A nanobody against a Kitasatospora acyl carrier protein

Our target was an acyl carrier protein from Kitasatospora. The site was an acidic patch, mostly loops, with an exposed stretch of backbone running off the end of a helix.

Here is the target sequence: MTDIASEQIPDVISQLVNLIAPTKKDRIGPDTKLVSELGYHSLAMVQMGLTLEDVFEFDGLPQERASALETVQEITDLVRELLDEGEGVLPTVDHLQSIVVPLGGDWPPAS

And here is the starting nanobody: QVQLQESGGGLVQPGGSLRLSCAASGTILSESNNGWYRQAPGKERELVASITKTGRTQYAESVEGRFTISRDNVKNTLYLQMNSLKPEDTAMYYCRDIRSNSWGQGTQVTVSS

Structure prediction before any mutation:
């Protein structure tokens, strides 16, 4: 099975963010705001954090850093930083599928 | 009290091999993500290889195919097998346990032409 490439991280994050979002958007960009645009409340933030830990196998997501996230790009930057520091791994395609399919998605996403 | 002790470094010719060991006490390596890092003089410390609790691994592009990270859960020891060594691999090598954010004191690897 193939691993997700590091170049695909922004696309993975955008899909996960939208799948979890209480208010879904047709287009999500790096500046999209989690709370004001996607309706993220505290439960959705917790779900996003746990999902990132599951997808990337982080050994505990830092709560202080996670609570400061406001935009999609900030999530992408945190994930890249943690992977660069050796704190997790890129998922296999199969692992990512096992997470996105129950959320109502598919990888790669259908147009 | 977490302690990580690296060993196995040394002087080697280009194309040679070394195996680094990192013996851990005060933490159980298999319950955390772990990694090997290196720092050459005048450079920033960089990730070399990592292994997760589930045994999945990642490597820096510069070492992929030449280095292998592994963990012996009975001995509570992390390893780095380094093959086809190059002068640019010369650095101080450190092991890290992510959950405890603990580092060893490092072991020197020198690859001289």
């Amino acid at each position: 099975m193939t691993d997700i490439a590091s170049e695909q991280i922004p696309d993975v994050i955008s899909q996960l963010v939208n799948l979890i979002a209480p208010t879904k958007k047709d287009r999500i960009g790096p500046d999209t705001k989690l709370v004001s645009e996607l309706g993220y409340h505290s439960l959705a933030m917790v779900q996003m954090g746990l999902t990132l830990e599951d997808v990337f196998e982080f050994d505990g997501l830092p709560q202080e850093r996670a609570s400061a996230l406001e935009t999609v790009q900030e999530i992408t930057d945190l994930v890249r930083e943690l992977l660069d520091e050796g704190e997790g791994v890129l998922p296999t395609v199969d692992h990512l599928q096992s997470i996105v399919v129950p959320l109502g998605g598919d990888w790669p996403p259908a147009s | 009290q977490v302690q990580l002790q690296e060993s196995g470094g040394g002087l080697v010719q280009p194309g040679g091999s070394l195996r680094l060991s990192c013996a851990a006490s005060g933490t159980i390596l298999s319950e955390s993500n772990n990694g090997w890092y290196r720092q050459a003089p005048g450079k920033e410390r960089e990730l070399v290889a990592s292994i997760t609790k589930t045994g999945r691994t990642q490597y820096a592009e510069s070492v992929e195919g030449r280095f292998t990270i592994s963990r012996d859960n009975v001995k509570n020891t992390l390893y780095l097998q380094m093959n086809s060594l190059k002068p640019e691999d010369t650095a101080m090598y450190y092991c890290r346990d992510i959950r405890s954010n603990s580092w060893g004191q490092g072991t020197q690897v020198t690859v001289s032409s």

Numbering runs sequentially along each chain, without an antibody scheme. Every structure and binding effect here was predicted by a model, and none should be taken as an experimental finding.

At the start, the binder's CDR1 and CDR2 met target Glu57 and Asp59, with CDR2 also reaching Asp3, Val89 and Leu90. CDR3 and the framework lay along target Glu85 to Glu87.

1. Carrying T57I, the nanobody was probably no different a binder from the running best, our starting design. Binder Thr57, in CDR2, only grazed target Val89, and isoleucine made no lasting contact, so there seemed little to gain or lose. Threonine stayed.

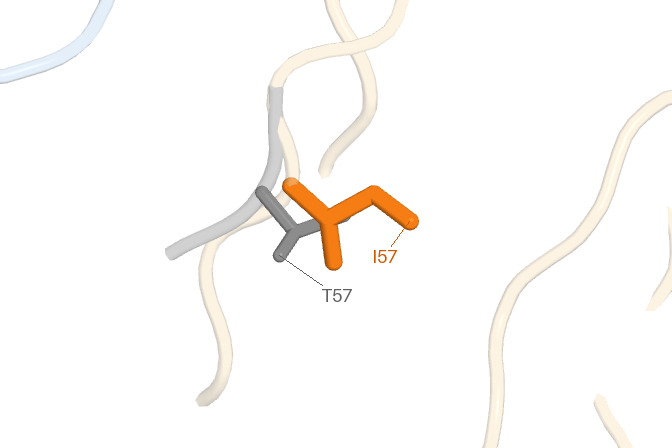
T57I, with the old side chain gray and the new one orange; target residues, blue in these close-ups, were too distant to draw here. In every panel, a dashed line is a polar contact in that particular model; the description keeps to bonds found in a majority of the models.

2. R56Q — predicted call: far worse. Binder Arg56, in CDR2, formed salt bridges with target Asp3 and Glu57, rested against Val89 and hydrogen-bonded to the Leu90 backbone. With glutamine, no reliable binding arrangement emerged. A shorter, neutral side chain presumably could not hold those two acids.

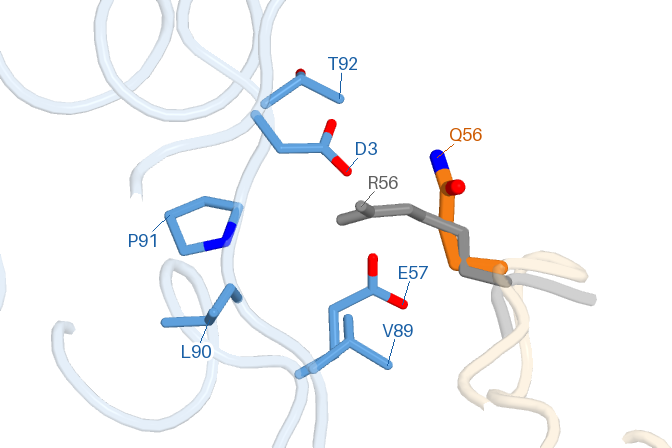
R56Q beside target Asp3, Glu57, Val89 and Leu90.

3. What was modeled here was S50D, and it appeared to impair binding severely. Binder Ser50, in CDR2, lightly touched target Gly86 and Gly88. With aspartate, the nanobody sat differently, and the new residue merely brushed the target's Leu50. A negative charge was probably unwelcome so near backbone carbonyls on an acidic surface.

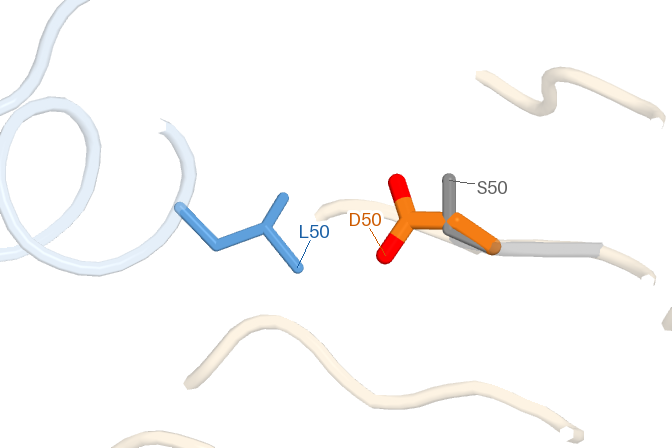
S50D near target Leu50, with the old binder laid onto the new pose.

4. With T57V, the nanobody was expected to bind much like the running best. Valine skimmed target Val89 just as threonine had, which suggested that the hydroxyl contributed little. The mutation was not kept.

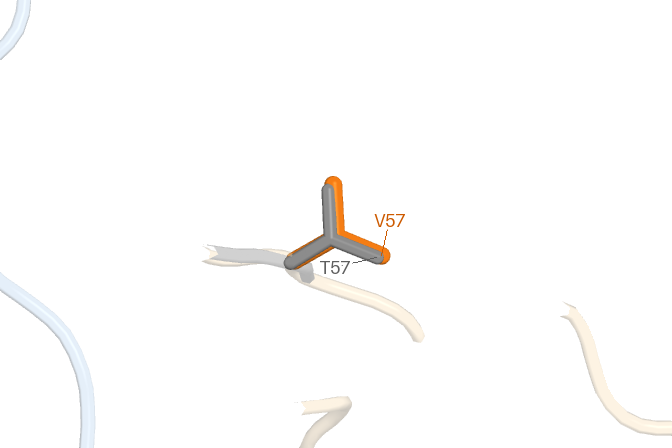
T57V, with no target residue near enough to draw.

5. For R96T, the predicted call was far worse. Binder Arg96, in CDR3, paired with target Glu87 and donated a hydrogen bond to the Glu85 backbone. The threonine design could not be placed with confidence, plausibly because it lacked both the reach and the charge for those contacts.

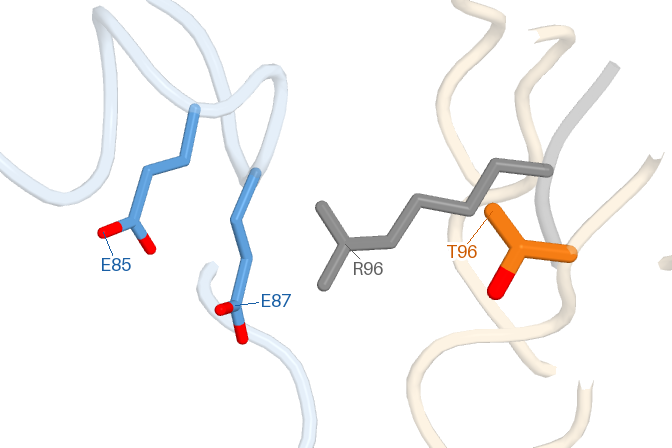
R96T with target Glu85 and Glu87.

6. Next to be modeled was N33R, and it appeared to weaken binding greatly. Binder Asn33, in CDR1, hydrogen-bonded to the backbones of target Glu57 and Glu87, bridging two loops. It also lay against Asp59 and bonded to it through its own backbone. Arginine left no convincing complex; its bulk probably outweighed any benefit of positive charge.

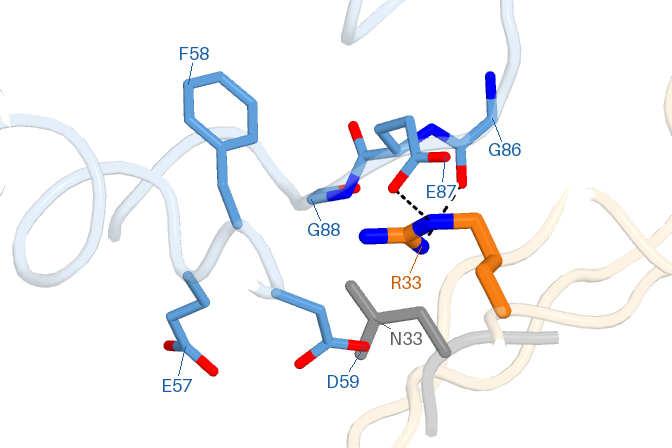
N33R among target Glu57, Asp59 and Glu87.

7. Carrying R96E, the nanobody was predicted to be a much weaker binder than the running best. Glutamate could replace neither arginine's salt bridge to target Glu87 nor its hydrogen bond to the Glu85 backbone, and no dependable pose was found. Repulsion between the acids may have added to the loss.

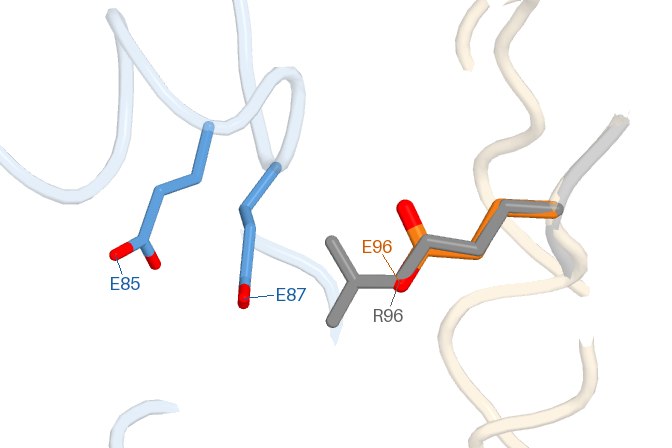
R96E laid onto the earlier design's pose, with target Glu85 and Glu87.

8. T52Q — predicted call: worse. Binder Thr52, in CDR2, hydrogen-bonded to target Glu57 and nestled against both Glu57 and Val89. Glutamine touched Gly88 and Val89 but lost Glu57, suggesting that a longer side chain fitted less well. Elsewhere, binder Arg99 gained packing and a backbone hydrogen bond with target Asp59, which did not compensate.

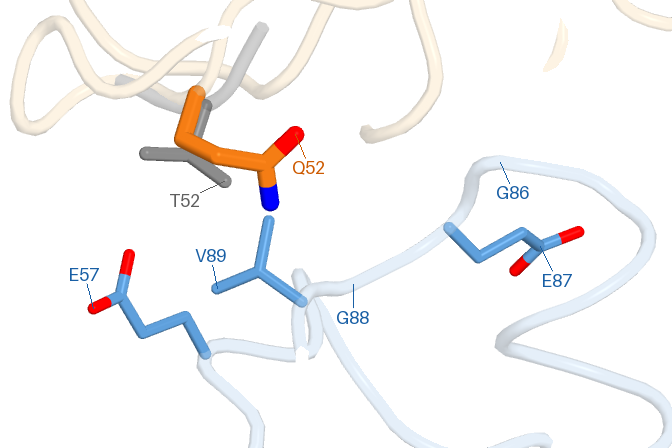
T52Q with target Glu57, Gly88 and Val89.

9. When N33Q was modeled, it appeared to impair binding badly. Glutamine kept the amide with which asparagine had bridged the target's Glu57 and Glu87 backbones, yet the nanobody found no clear placement. One extra methylene was enough, so exact geometry seemed to matter here.

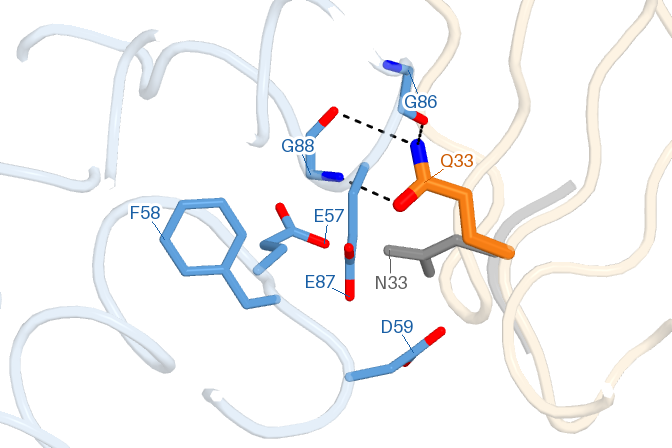
N33Q with target Glu57, Asp59 and Glu87.

10. Carrying S50T, the nanobody was predicted to bind more strongly than the running best. Where serine had only brushed target Gly86 and Gly88, threonine packed against Val89, its added methyl probably filling a small gap. Binder Gln58 also gained packing against target Leu90 and a hydrogen bond to its backbone. This design replaced the starting one as the running best.

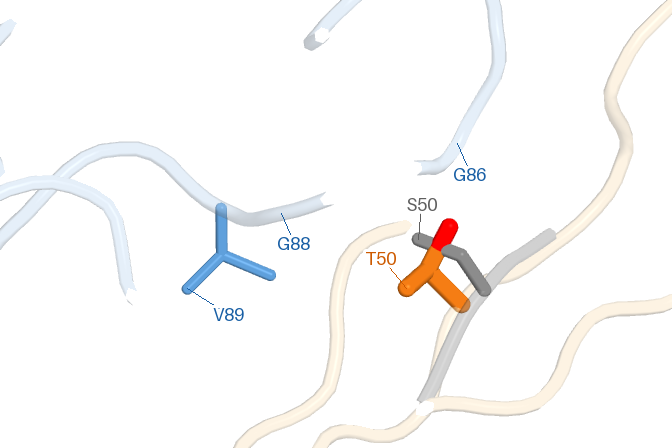
S50T beside target Gly86, Gly88 and Val89.

11. N33R, now on the S50T background — predicted call: far worse. Once more, asparagine's hydrogen bonds to the target's Glu57 and Glu87 backbones gave way to an uncertain complex. Threonine at binder position 50 had apparently made arginine no easier to accommodate.

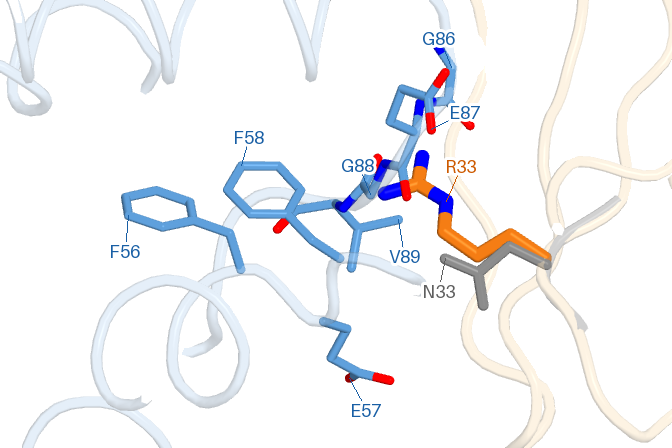
N33R laid onto the earlier design's pose, near target Glu57, Phe58 and Glu87.

12. What was modeled this time was R56G, and it appeared to reduce binding sharply. In the running best, binder Arg56 held target Asp3 by a salt bridge and the Leu90 backbone by a hydrogen bond. Glycine had no side chain for either, and no trustworthy pose remained. As with glutamine, the likely cause was lost charge and reach.

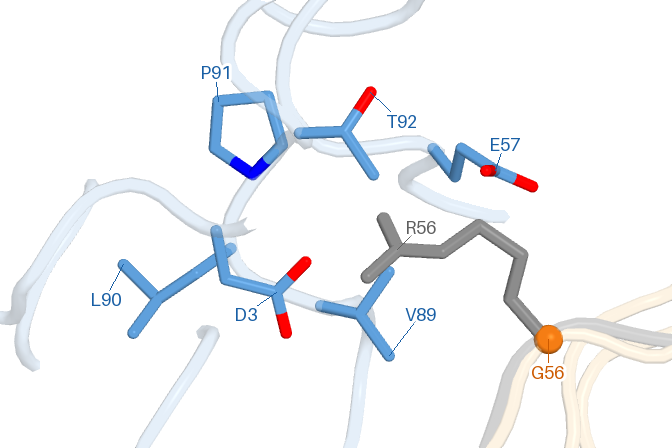
R56G laid onto the earlier design's pose, with target Asp3, Glu57 and Leu90.

13. With I98N, the nanobody was expected to be a stronger binder than the running best. Binder Ile98, in CDR3, had leaned on target Glu87, whereas asparagine hydrogen-bonded to the Gly86 backbone. A small amide probably suited this polar loop better than a hydrocarbon, even though binder Arg96 lost its hydrogen bond to the target's Glu85 backbone. The running best became S50T/I98N.

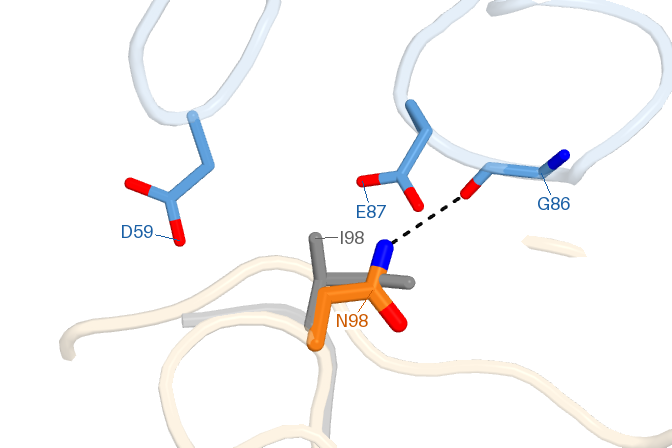
I98N with target Asp59, Gly86 and Glu87.

14. For T50H, the computed call was far worse. Binder Thr50 had fitted against target Val89, and with histidine the nanobody had no well-defined position. The ring was probably too large for a space that accepted serine and threonine.

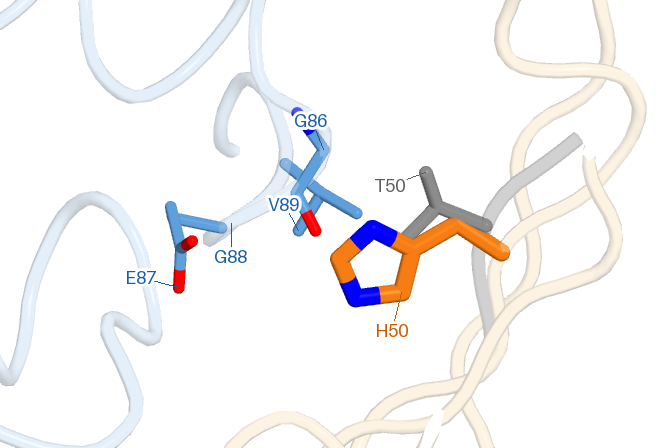
T50H beside target Gly86 through Val89.

15. As modeled, G55D appeared to leave binding unaffected. Neither glycine nor aspartate at this CDR2 position made a persistent target contact, which may be why an added acid was tolerated. Glycine was retained.

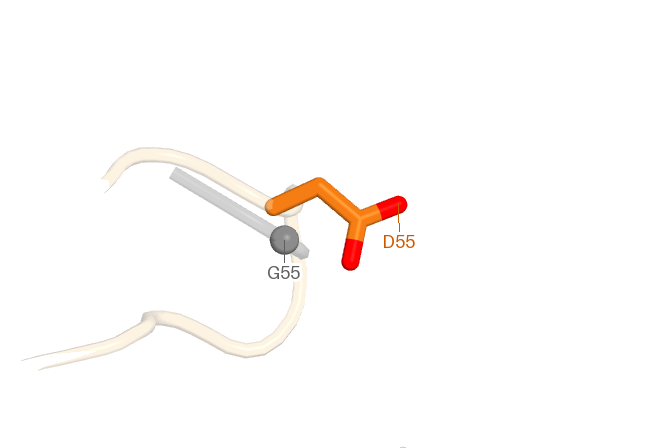
G55D, with no target residue close enough to show.

16. Carrying R99H, the nanobody was predicted to bind about as well as the running best. Binder Arg99, in CDR3, had a salt bridge to target Asp59, which histidine scarcely reached. The contacts did not explain why that loss went unpenalized. Arginine stayed.

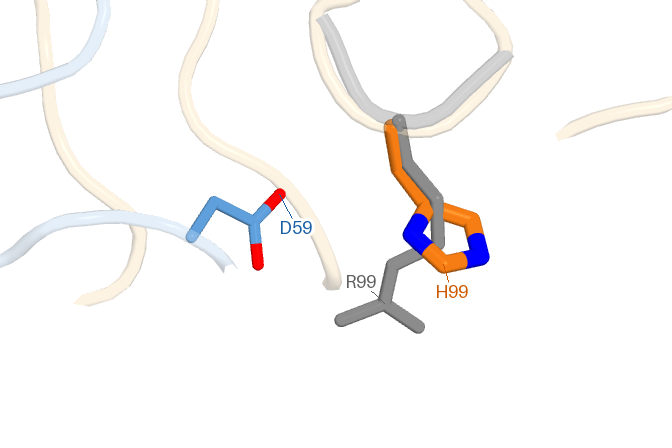
R99H with target Asp59.

17. T52V — predicted call: better. Valine gave up threonine's hydrogen bond to target Glu57, but kept the packing against Glu57 and Val89 and added Gly88. Taken with the glutamine result, this suggested that a compact, branched shape mattered more than a polar group. The mutation was carried forward.

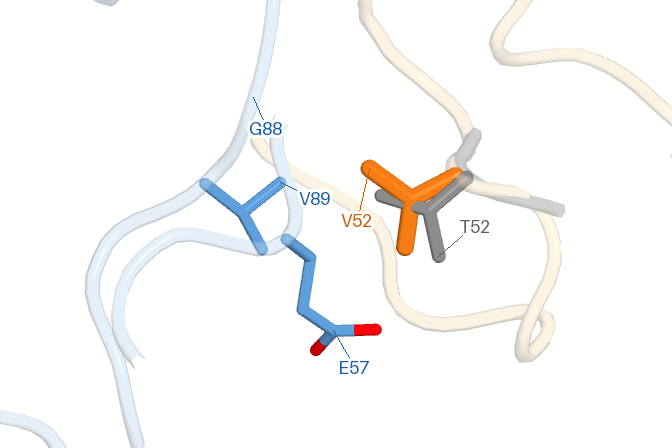
T52V with target Glu57, Gly88 and Val89.

The best design overall was therefore S50T/T52V/I98N. It was predicted to bind far better than the start, and its interface was modeled with confidence.

Here is its sequence: QVQLQESGGGLVQPGGSLRLSCAASGTILSESNNGWYRQAPGKERELVATIVKTGRTQYAESVEGRFTISRDNVKNTLYLQMNSLKPEDTAMYYCRDNRSNSWGQGTQVTVSS

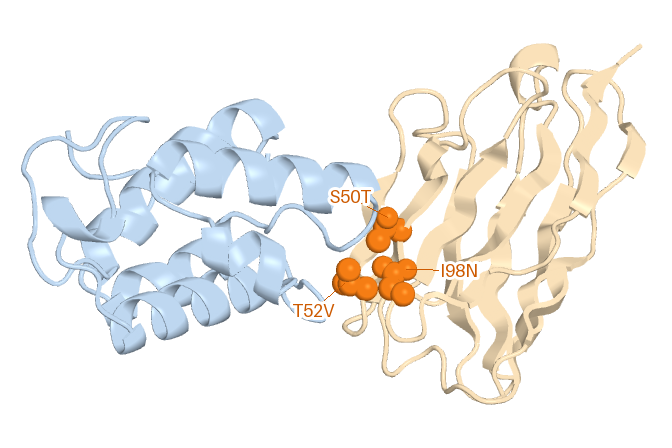
The whole final complex, with the target pale blue, the binder pale orange and the S50T/T52V/I98N side chains as orange spheres.

So what did this target want from a binder? The predictions favored long, positive side chains at particular places: binder Arg56 facing target Asp3 and Glu57, and binder Arg96 facing target Glu87. They favored short amides against the target's backbone, with binder Asn33 bonding to Glu57 and Glu87, and binder Asn98 to Gly86. Beside target Val89 they favored small, branched residues, the binder's Thr50 and Val52. Binder Ser32, Tyr37, Leu47, Lys53, Thr54 and Gln58 also made contacts, but their importance went untested, while the mutations tried at 55, 57 and 99 made little difference.

The predictions argued against replacing the binder's Arg56 or Arg96, lengthening its side chains at 33 or 52, and putting an acid or a bulky ring at 50. Even on this acidic surface, they favored positive charge only where the side chain also fitted.